# Mutating an antibody against a Christensenella HNH domain-containing protein

Target sequence: MKKASTKACEISPEVKRAVAERDGGICVVCGRNVGLPEGHYVPRSKLGMGIPENIVCICRECHEKQHARGCGELVRRRMKEYLEEKYPGFPDEDRVYHKYPEELRL

Starting antibody Fv: VH: QVQLQQSGPEVVKPGASVKMSCKASGYTSTFNTFHWVRQKPGQGLDWIGYINPFLGDADYDEKFKGKATLTSDTSTSTAYMELSSLRSEDTAVYYCARQNVNGPHGASLEYWGQGTLVTVSS VL: DIVMTQSPDSLAVSLGERVTMNCKSSQSLLGGGGFFILLAWYQQKPGQSPKLLIYWASTRYSGVPDRFSGSGSGTDFTLTISSVQAEDVAVYYCQQSLSGHTFGGGTKLEIK

Predicted starting complex, target first:
């Protein structure tokens, strides 16, 4: 039985299809036609959810760069700028799994 | 509305180098890539390579490695291609083109410049 | 290395005729995680830059007239012009973008 946080951060087949259609199968970072709909902008390790507002098509090379020292900030900045264009005003807090409803956190 | 303006024609001698430019204007993402394509007189289209101006990464077709060098300047939305050790067979029109990385068009070349004619003659 | 072969090299047709031209790849162009056929068509009119017509084998680019259609799968692709107009005089290029970029040799369309 999976924990709720694990399920929230997984990318469903429906989300993968929606992200692939949105992004045209390209890596949104480098533009190569090898982008897969598996790139968490907020990482799973930071409870980034598997929702379209947090997922982009990304190639393996750029996905690895996302976590690398030095170049990772550039990749993450591009991913954020792309998602902000697609979802204007979507707050970063809503990309993260929260165990408790918003009214209980504040 | 996106326009790509390329530098003017060049006439050079064999062995010379040439550097041409491609300036993007109108709305465009700084992350959109620049591609370069050669068309020799009366011939088809040859993809040379591309550069991602934000990452600075360039990639080349094998036959242009060591011949072409791609650079860019994001502050002016301008890409550059330098061709070295020119020979008469390098006489061609050189196009720049842009991929829209924010749209669903894949790696399709949506916007094209007018081309730069390079003539290599002794 | 993906080889792109276009046929015929040239066509001469009357105004209003239906035209079909072919593009063949040395391997399947199915990419983008299996969702997209990475085949595009470009039109280059005399003295002009190329223009994008079709992407993903069959999707018309914005502003392209309805008389242009693309089809095909696997390694065999076609561009069809349902009723040729005078302004369709051009060379037509197919292009793969699965591995690098490769253009076909082109098909020249002329009016009789």
């Amino acid at each position: 039985m999976k924990k709720a946080s694990t399920k929230a951060c997984e990318i469903s087949p429906e989300v993968k299809r929606a992200v692939a259609e949105r992004d045209g199968g390209i890596c949104v970072v480098c533009g190569r036609n090898v982008g897969l709909p598996e790139g968490h902008y907020v990482p799973r390790s930071k409870l980034g959810m598997g929702i379209p507002e947090n997922i982009v098509c990304i190639c393996r090379e750029c996905h690895e760069k996302q976590h690398a020292r030095g170049c990772g900030e550039l990749v993450r900045r591009r991913m954020k700028e792309y998602l902000e264009e697609k979802y204007p005003g979507f707050p970063d807090e809503d990309r993260v799994y929260h165990k408790y409803p918003e009214e209980l956190r504040l | 509305q996106v326009q790509l303006q390329q530098s003017g024609p060049e006439v050079v001698k064999p062995g010379a180098s040439v550097k041409m430019s491609c300036k993007a204007s109108g709305y465009t993402s700084t992350f959109n890539t620049f591609h370069w394509v050669r068309q020799k007189p009366g011939q088809g289209l040859d993809w040379i390579g591309y550069i991602n101006p934000f990452l600075g990464d360039a990639d080349y077709d094998e036959k242009f490695k060591g011949k072409a060098t791609l650079t860019s300047d994001t502050s002016t939305s301008t890409a550059y291609m330098e061709l070295s050790s020119l020979r008469s067979e390098d006489t061609a029109v050189y196009y720049c083109a842009r991929q829209n990385v924010n749209g669903p068009h894949g790696a399709s070349l949506e916007y094209w410049g007018q081309g730069t004619l390079v003539t290599v003659s002794s | 290395d993906i080889v792109m072969t276009q046929s015929p090299d040239s066509l001469a047709v009357s105004l209003g005729e239906r035209v079909t031209m072919n593009c063949k790849s040395s391997q399947s162009l199915l990419g983008g995680g299996g969702f997209f056929i990475l085949l595009a068509w470009y039109q280059q009119k005399p003295g002009q830059s190329p223009k994008l017509l079709i992407y993903w084998a069959s999707t018309r680019y914005s502003g392209v007239p309805d008389r242009f259609s693309g089809s095909g799968s696997g390694t065999d692709f076609t561009l069809t012009i349902s009723s040729v107009q005078a302004e369709d005089v051009a060379v037509y290029y197919c292009q793969q973008s699965l591995s690098g970029h490769t253009f076909g040799g082109g098909t020249k369309l002329e009016i009789k």

The site on this HNH domain-containing protein centred on the target loop G24–G35 and neighbouring L36. Helices contributed R17, A20 and E21, along with a patch including K65, L74, R78, Y82, E85 and K86.

All structures and effects on binding were computed, not measured. Residues are numbered sequentially along each chain.

## Round 1: heavy-chain L55W/D59E

Heavy-chain L55W/D59E rendered the binder no more or less sticky in the prediction. In CDR-H2, tryptophan kept leucine's contacts with target V29 and C30 and also reached K65, C71 and V75, while glutamate preserved aspartate's salt bridge to target R32. Losses elsewhere, including the salt bridge from heavy-chain D57 to target K65, may have offset the extra packing. Neither mutation was kept.

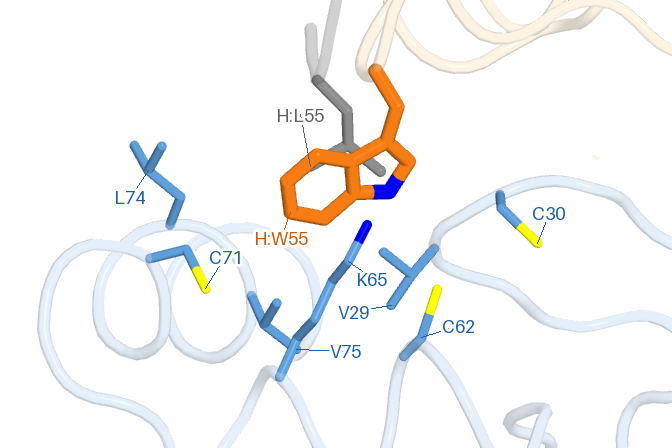
Heavy-chain L55W is shown near target V29, C30 and K65, with the old side chain gray, the new one orange and target residues blue. In every panel, a dashed line is a polar contact in that particular model; the discussion ignores those that don't recur across predictions.

## Round 2: heavy-chain F54D/light-chain S97I

Introduced together, heavy-chain F54D/light-chain S97I compromised the predicted affinity. The CDR-H2 phenylalanine had rested against target L74 and R78, whereas aspartate only grazed L74, plausibly being too short and polar for that surface. In CDR-L3, isoleucine kept the backbone hydrogen bond to target N33 but traded serine's side-chain bond for packing. Either change could have been responsible, and both were dropped.

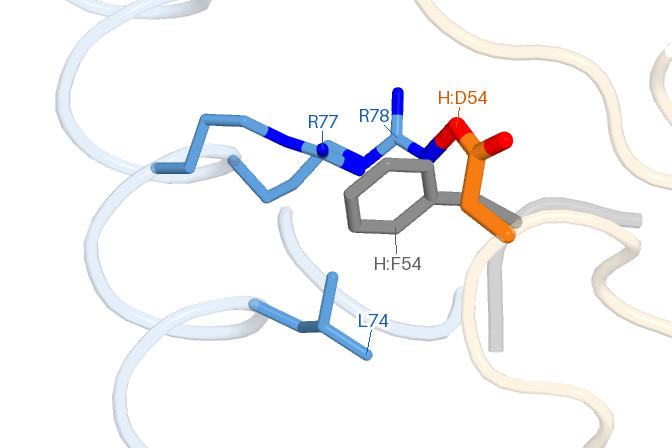
Heavy-chain F54D is shown with target L74, R77 and R78.

## Round 3: heavy-chain A107V/light-chain G32T

With heavy-chain A107V/light-chain G32T, modelled binding stayed level with the best design so far. In CDR-H3, valine lay against target N33, replacing alanine's backbone hydrogen bond. In CDR-L1, threonine reached target L36, where glycine had only brushed G25 and N33. Light-chain S97 lost its side-chain bond to target N33, so gains and losses may have cancelled. The pair was set aside.

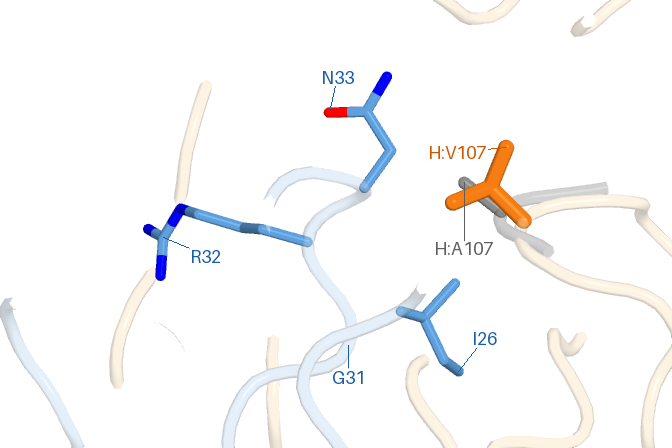
Heavy-chain A107V is shown with target I26, G31, R32 and N33.

## Round 4: heavy-chain Y27L

Heavy-chain Y27L left the binder's predicted stickiness about the same. Neither side chain at this CDR-H1 position touched the target consistently, which probably explained the indifference. Tyrosine stayed.

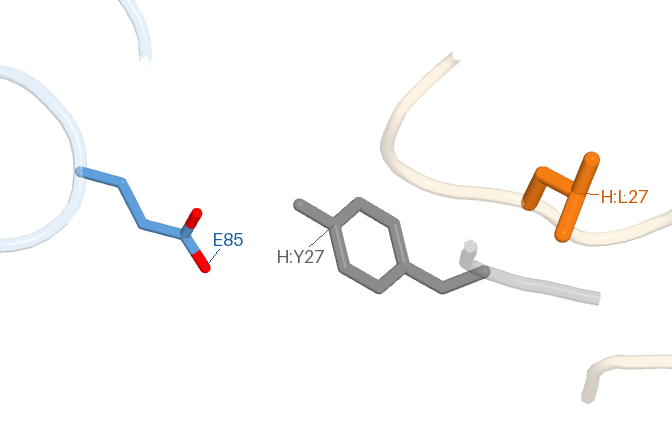
Heavy-chain Y27L is shown with target E85.

## Round 5: light-chain G32V/L38S

Introducing light-chain G32V/L38S improved the predicted affinity. Valine gave CDR-L1 a nonpolar side chain against target V34 and L36, which glycine could not supply. Serine replaced leucine's packing against target N33 with a hydrogen bond, a natural match for an amide. Either could have helped, and both were carried forward.

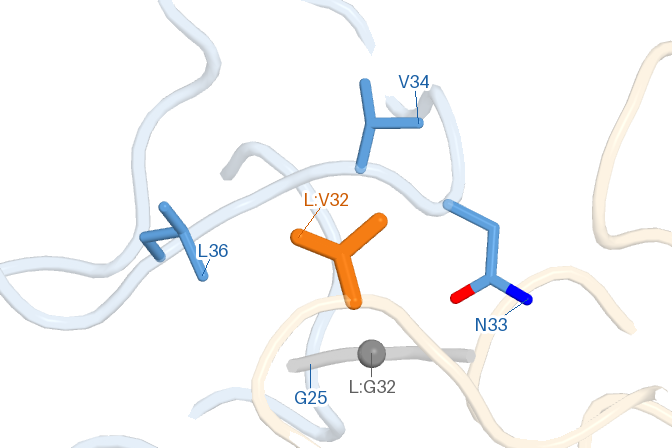
Light-chain G32V is shown with target N33, V34 and L36.

## Round 6: heavy-chain F54L/light-chain G31N

Relative to the best design so far, computed binding improved with heavy-chain F54L/light-chain G31N. Leucine preserved phenylalanine's packing against target L74 and R78, suggesting that a ring was unnecessary. The CDR-L1 asparagine lightly touched target G25 and N33, where glycine had made no lasting contact, while heavy-chain N52 lost its hydrogen bond to target V29. These contacts did not readily explain the gain. Both mutations were kept.

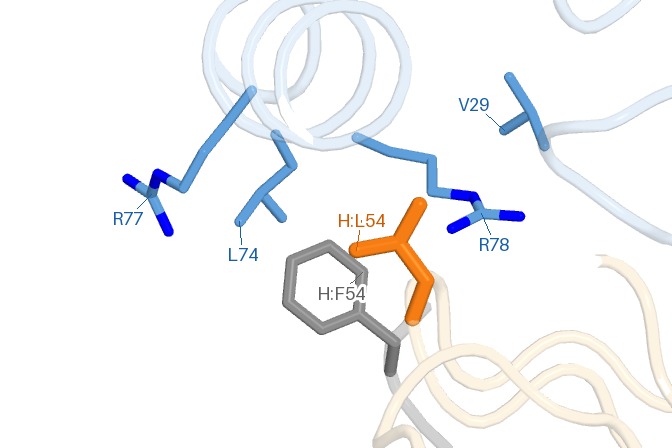
Heavy-chain F54L is shown with target V29, L74 and R78.

## Round 7: light-chain F35I

Light-chain F35I was predicted to make the binder neither more nor less sticky. The CDR-L1 phenylalanine had leaned on target R17, while isoleucine merely skimmed target A20. The ring's contact thus seemed dispensable, but the mutation was not adopted.

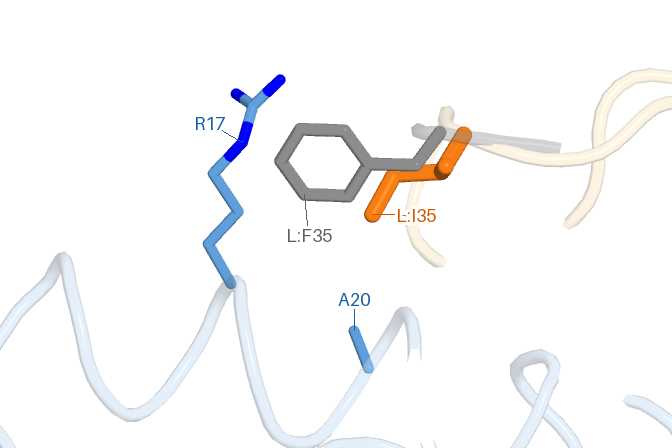
Light-chain F35I is shown with target R17 and A20.

## Round 8: light-chain S97T

Placed in the binder, light-chain S97T conserved the expected affinity. Both serine and threonine bonded to target N33 through their own backbone, so the added methyl group probably mattered little. Serine remained.

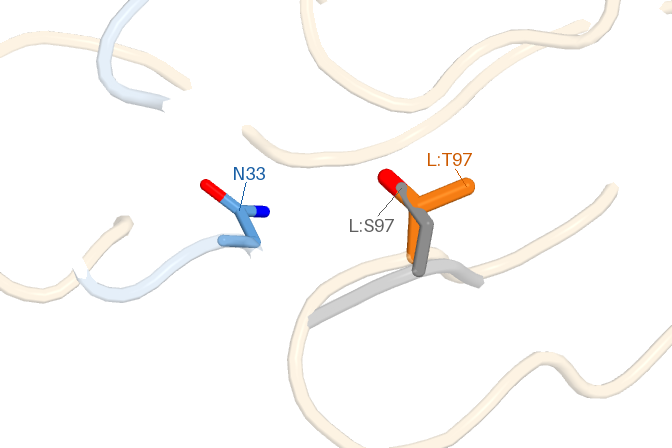
Light-chain S97T is shown with target N33.

## Round 9: heavy-chain T33N/light-chain S97T

With heavy-chain T33N/light-chain S97T, predicted binding persisted essentially unchanged. In CDR-H1, asparagine turned threonine's faint contact with target C30 into a hydrogen bond to its backbone. Heavy-chain Y50 lost its bond to that backbone, suggesting an exchange of partners, although heavy-chain N52 regained its bond to target V29. The light-chain threonine maintained the backbone bond to target N33. Neither mutation advanced.

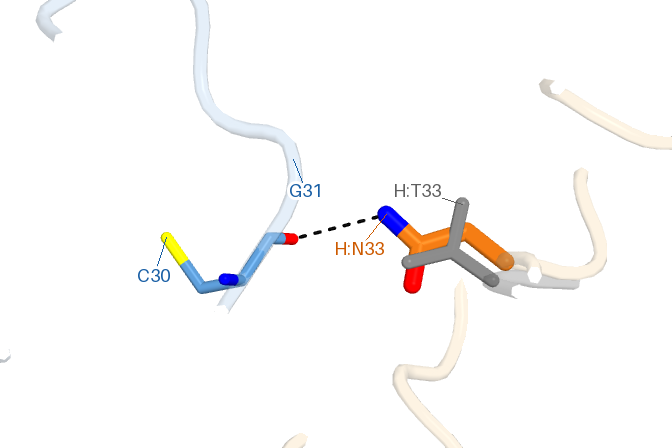
Heavy-chain T33N is shown with target C30 and G31.

## Round 10: light-chain G33T

Light-chain G33T rendered the binder stickier in the prediction. This CDR-L1 glycine had scarcely reached target L36, whereas threonine settled against the methyl group of target A20. Heavy-chain N52 also recovered its bond to the target V29 backbone, and heavy-chain V101 shifted from target I26 to V28 and G31. The benefit may therefore have combined local packing with a better overall fit. The mutation was retained.

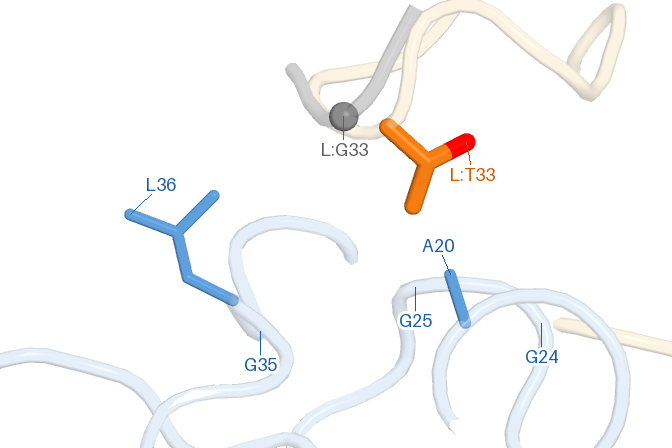
Light-chain G33T is shown with target A20, G24, G25 and L36.

## Round 11: heavy-chain L54V/Q99T

Introduced into the binder, heavy-chain L54V/Q99T severely compromised the predicted affinity. The shorter valine still met target L74 but lost R78. In CDR-H3, glutamine had lain against target G31 and hydrogen-bonded to its backbone, while threonine made no stable contact. Lost reach at either position, or both, was a likely cause. Both mutations were discarded.

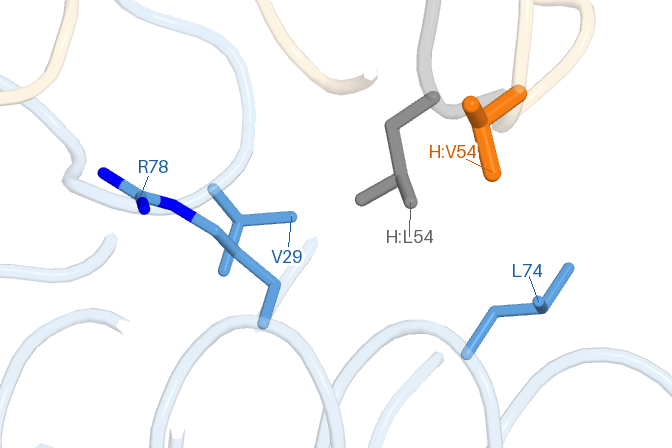
Heavy-chain L54V is shown with target V29, L74 and R78.

## Round 12: heavy-chain F31N/D57E

Against the best design so far, modelled binding held steady with heavy-chain F31N/D57E. The CDR-H1 phenylalanine had by now only glancing contact with target R78 and E81. Asparagine packed against target R78 and bonded to the backbone of V28 and V29. In CDR-H2, glutamate preserved the salt bridge to target K65. Heavy-chain L54 lost its packing on target L74, perhaps offsetting the new bonds. Neither mutation was kept.

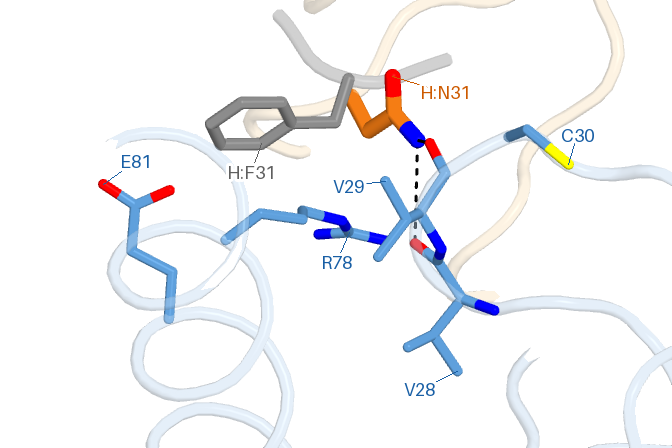
Heavy-chain F31N is shown with target V28, V29, R78 and E81.

## Round 13: heavy-chain F31N/light-chain S97T

Heavy-chain F31N/light-chain S97T left the binder's computed stickiness much as it was. Asparagine again met target R78, but its hydrogen bonds did not recur, suggesting they were unreliable. Heavy-chain L54 again came away from target L74, and the light-chain backbone bond to target N33 survived. This pair was also left behind.

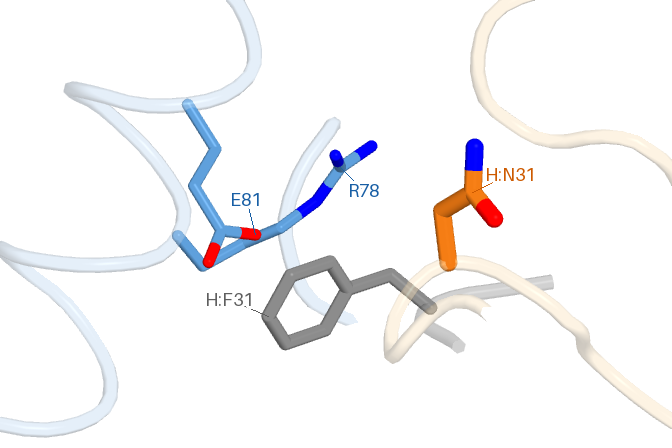
Heavy-chain F31N is shown with target R78 and E81.

## Round 14: heavy-chain V101I/light-chain F35L

Introducing heavy-chain V101I/light-chain F35L conserved the predicted affinity. In CDR-H3, isoleucine covered target V28 and G31 just as valine had. The light-chain leucine exchanged phenylalanine's packing on target R17 for marginal contact with A20 and E21, again suggesting that the ring was optional. Neither mutation was adopted.

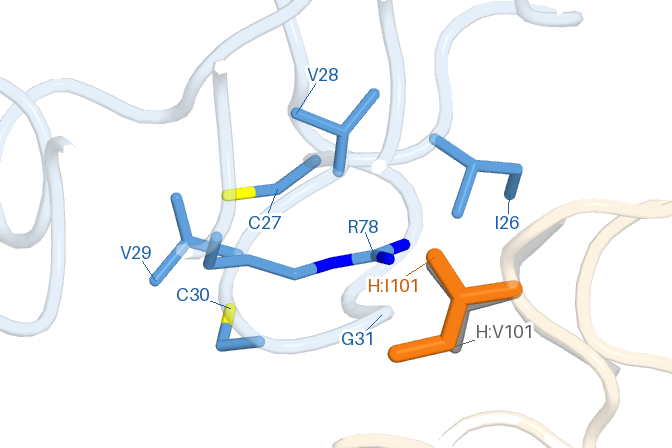
Heavy-chain V101I is shown with target I26, V28 and G31.

## Round 15: heavy-chain F31W/N102H

Relative to the best design so far, predicted binding deteriorated with heavy-chain F31W/N102H. Tryptophan turned phenylalanine's light contacts into packing against target R78 and a hydrogen bond to E81. In CDR-H3, histidine kept asparagine's bonds to target R78, E85 and K86 but lost the packing on Y82. Heavy-chain V101 also lost its packing on target V28 and G31, so the larger side chains may have unsettled CDR-H3. Both were rejected.

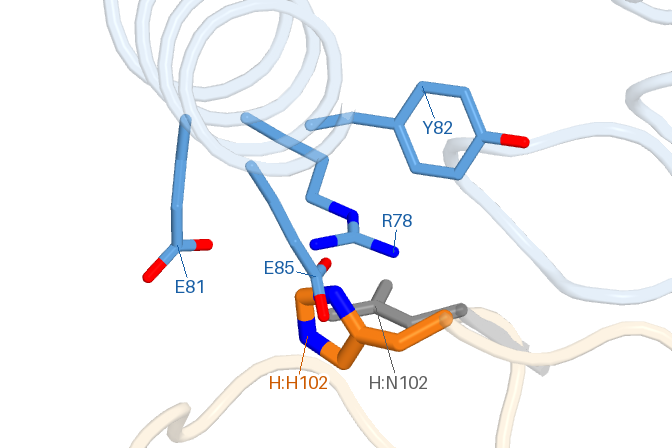
Heavy-chain N102H is shown with target R78, E81, Y82 and E85.

## The resulting design and what the predictions favored

The best design overall carried heavy-chain F54L and light-chain G31N/G32V/G33T/L38S. It was predicted to bind far better than the start, with a confidently modelled interface.

Final sequence: VH: QVQLQQSGPEVVKPGASVKMSCKASGYTSTFNTFHWVRQKPGQGLDWIGYINPLLGDADYDEKFKGKATLTSDTSTSTAYMELSSLRSEDTAVYYCARQNVNGPHGASLEYWGQGTLVTVSS VL: DIVMTQSPDSLAVSLGERVTMNCKSSQSLLNVTGFFISLAWYQQKPGQSPKLLIYWASTRYSGVPDRFSGSGSGTDFTLTISSVQAEDVAVYYCQQSLSGHTFGGGTKLEIK

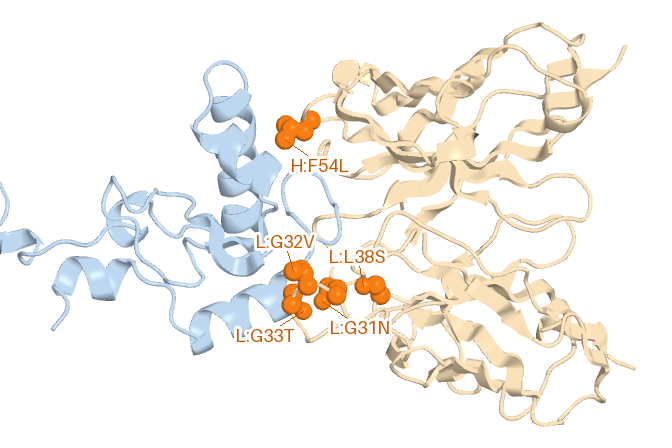
The final complex is shown with the target pale blue, the binder pale orange and side chains differing from the start as orange spheres.

The predictions favored modest side chains in place of CDR-L1 glycines: light-chain T33 against target A20, and nonpolar light-chain V32 against target V34 and L36. Polar light-chain N31 and S38 ended up hydrogen-bonded to target N33, as did the backbone of light-chain S97. Of the retained mutations, only light-chain G33T was tested alone.

The favored heavy chain placed hydrophobic L54 against target L74 and R78, long polar Q99 at the target G31 backbone, and aliphatic V101 against target V28 and G31. Compact heavy-chain N102 engaged target R78, Y82, E85 and K86. Acidic heavy-chain D57 and D59 paired with target K65 and R32 respectively, and glutamate appeared tolerable at either.

The combinations to avoid, according to the predictions, shortened heavy-chain position 54 while removing a polar contact with the target loop, or enlarged heavy-chain positions 31 and 102 together. New contacts often brought no predicted benefit when existing ones were lost.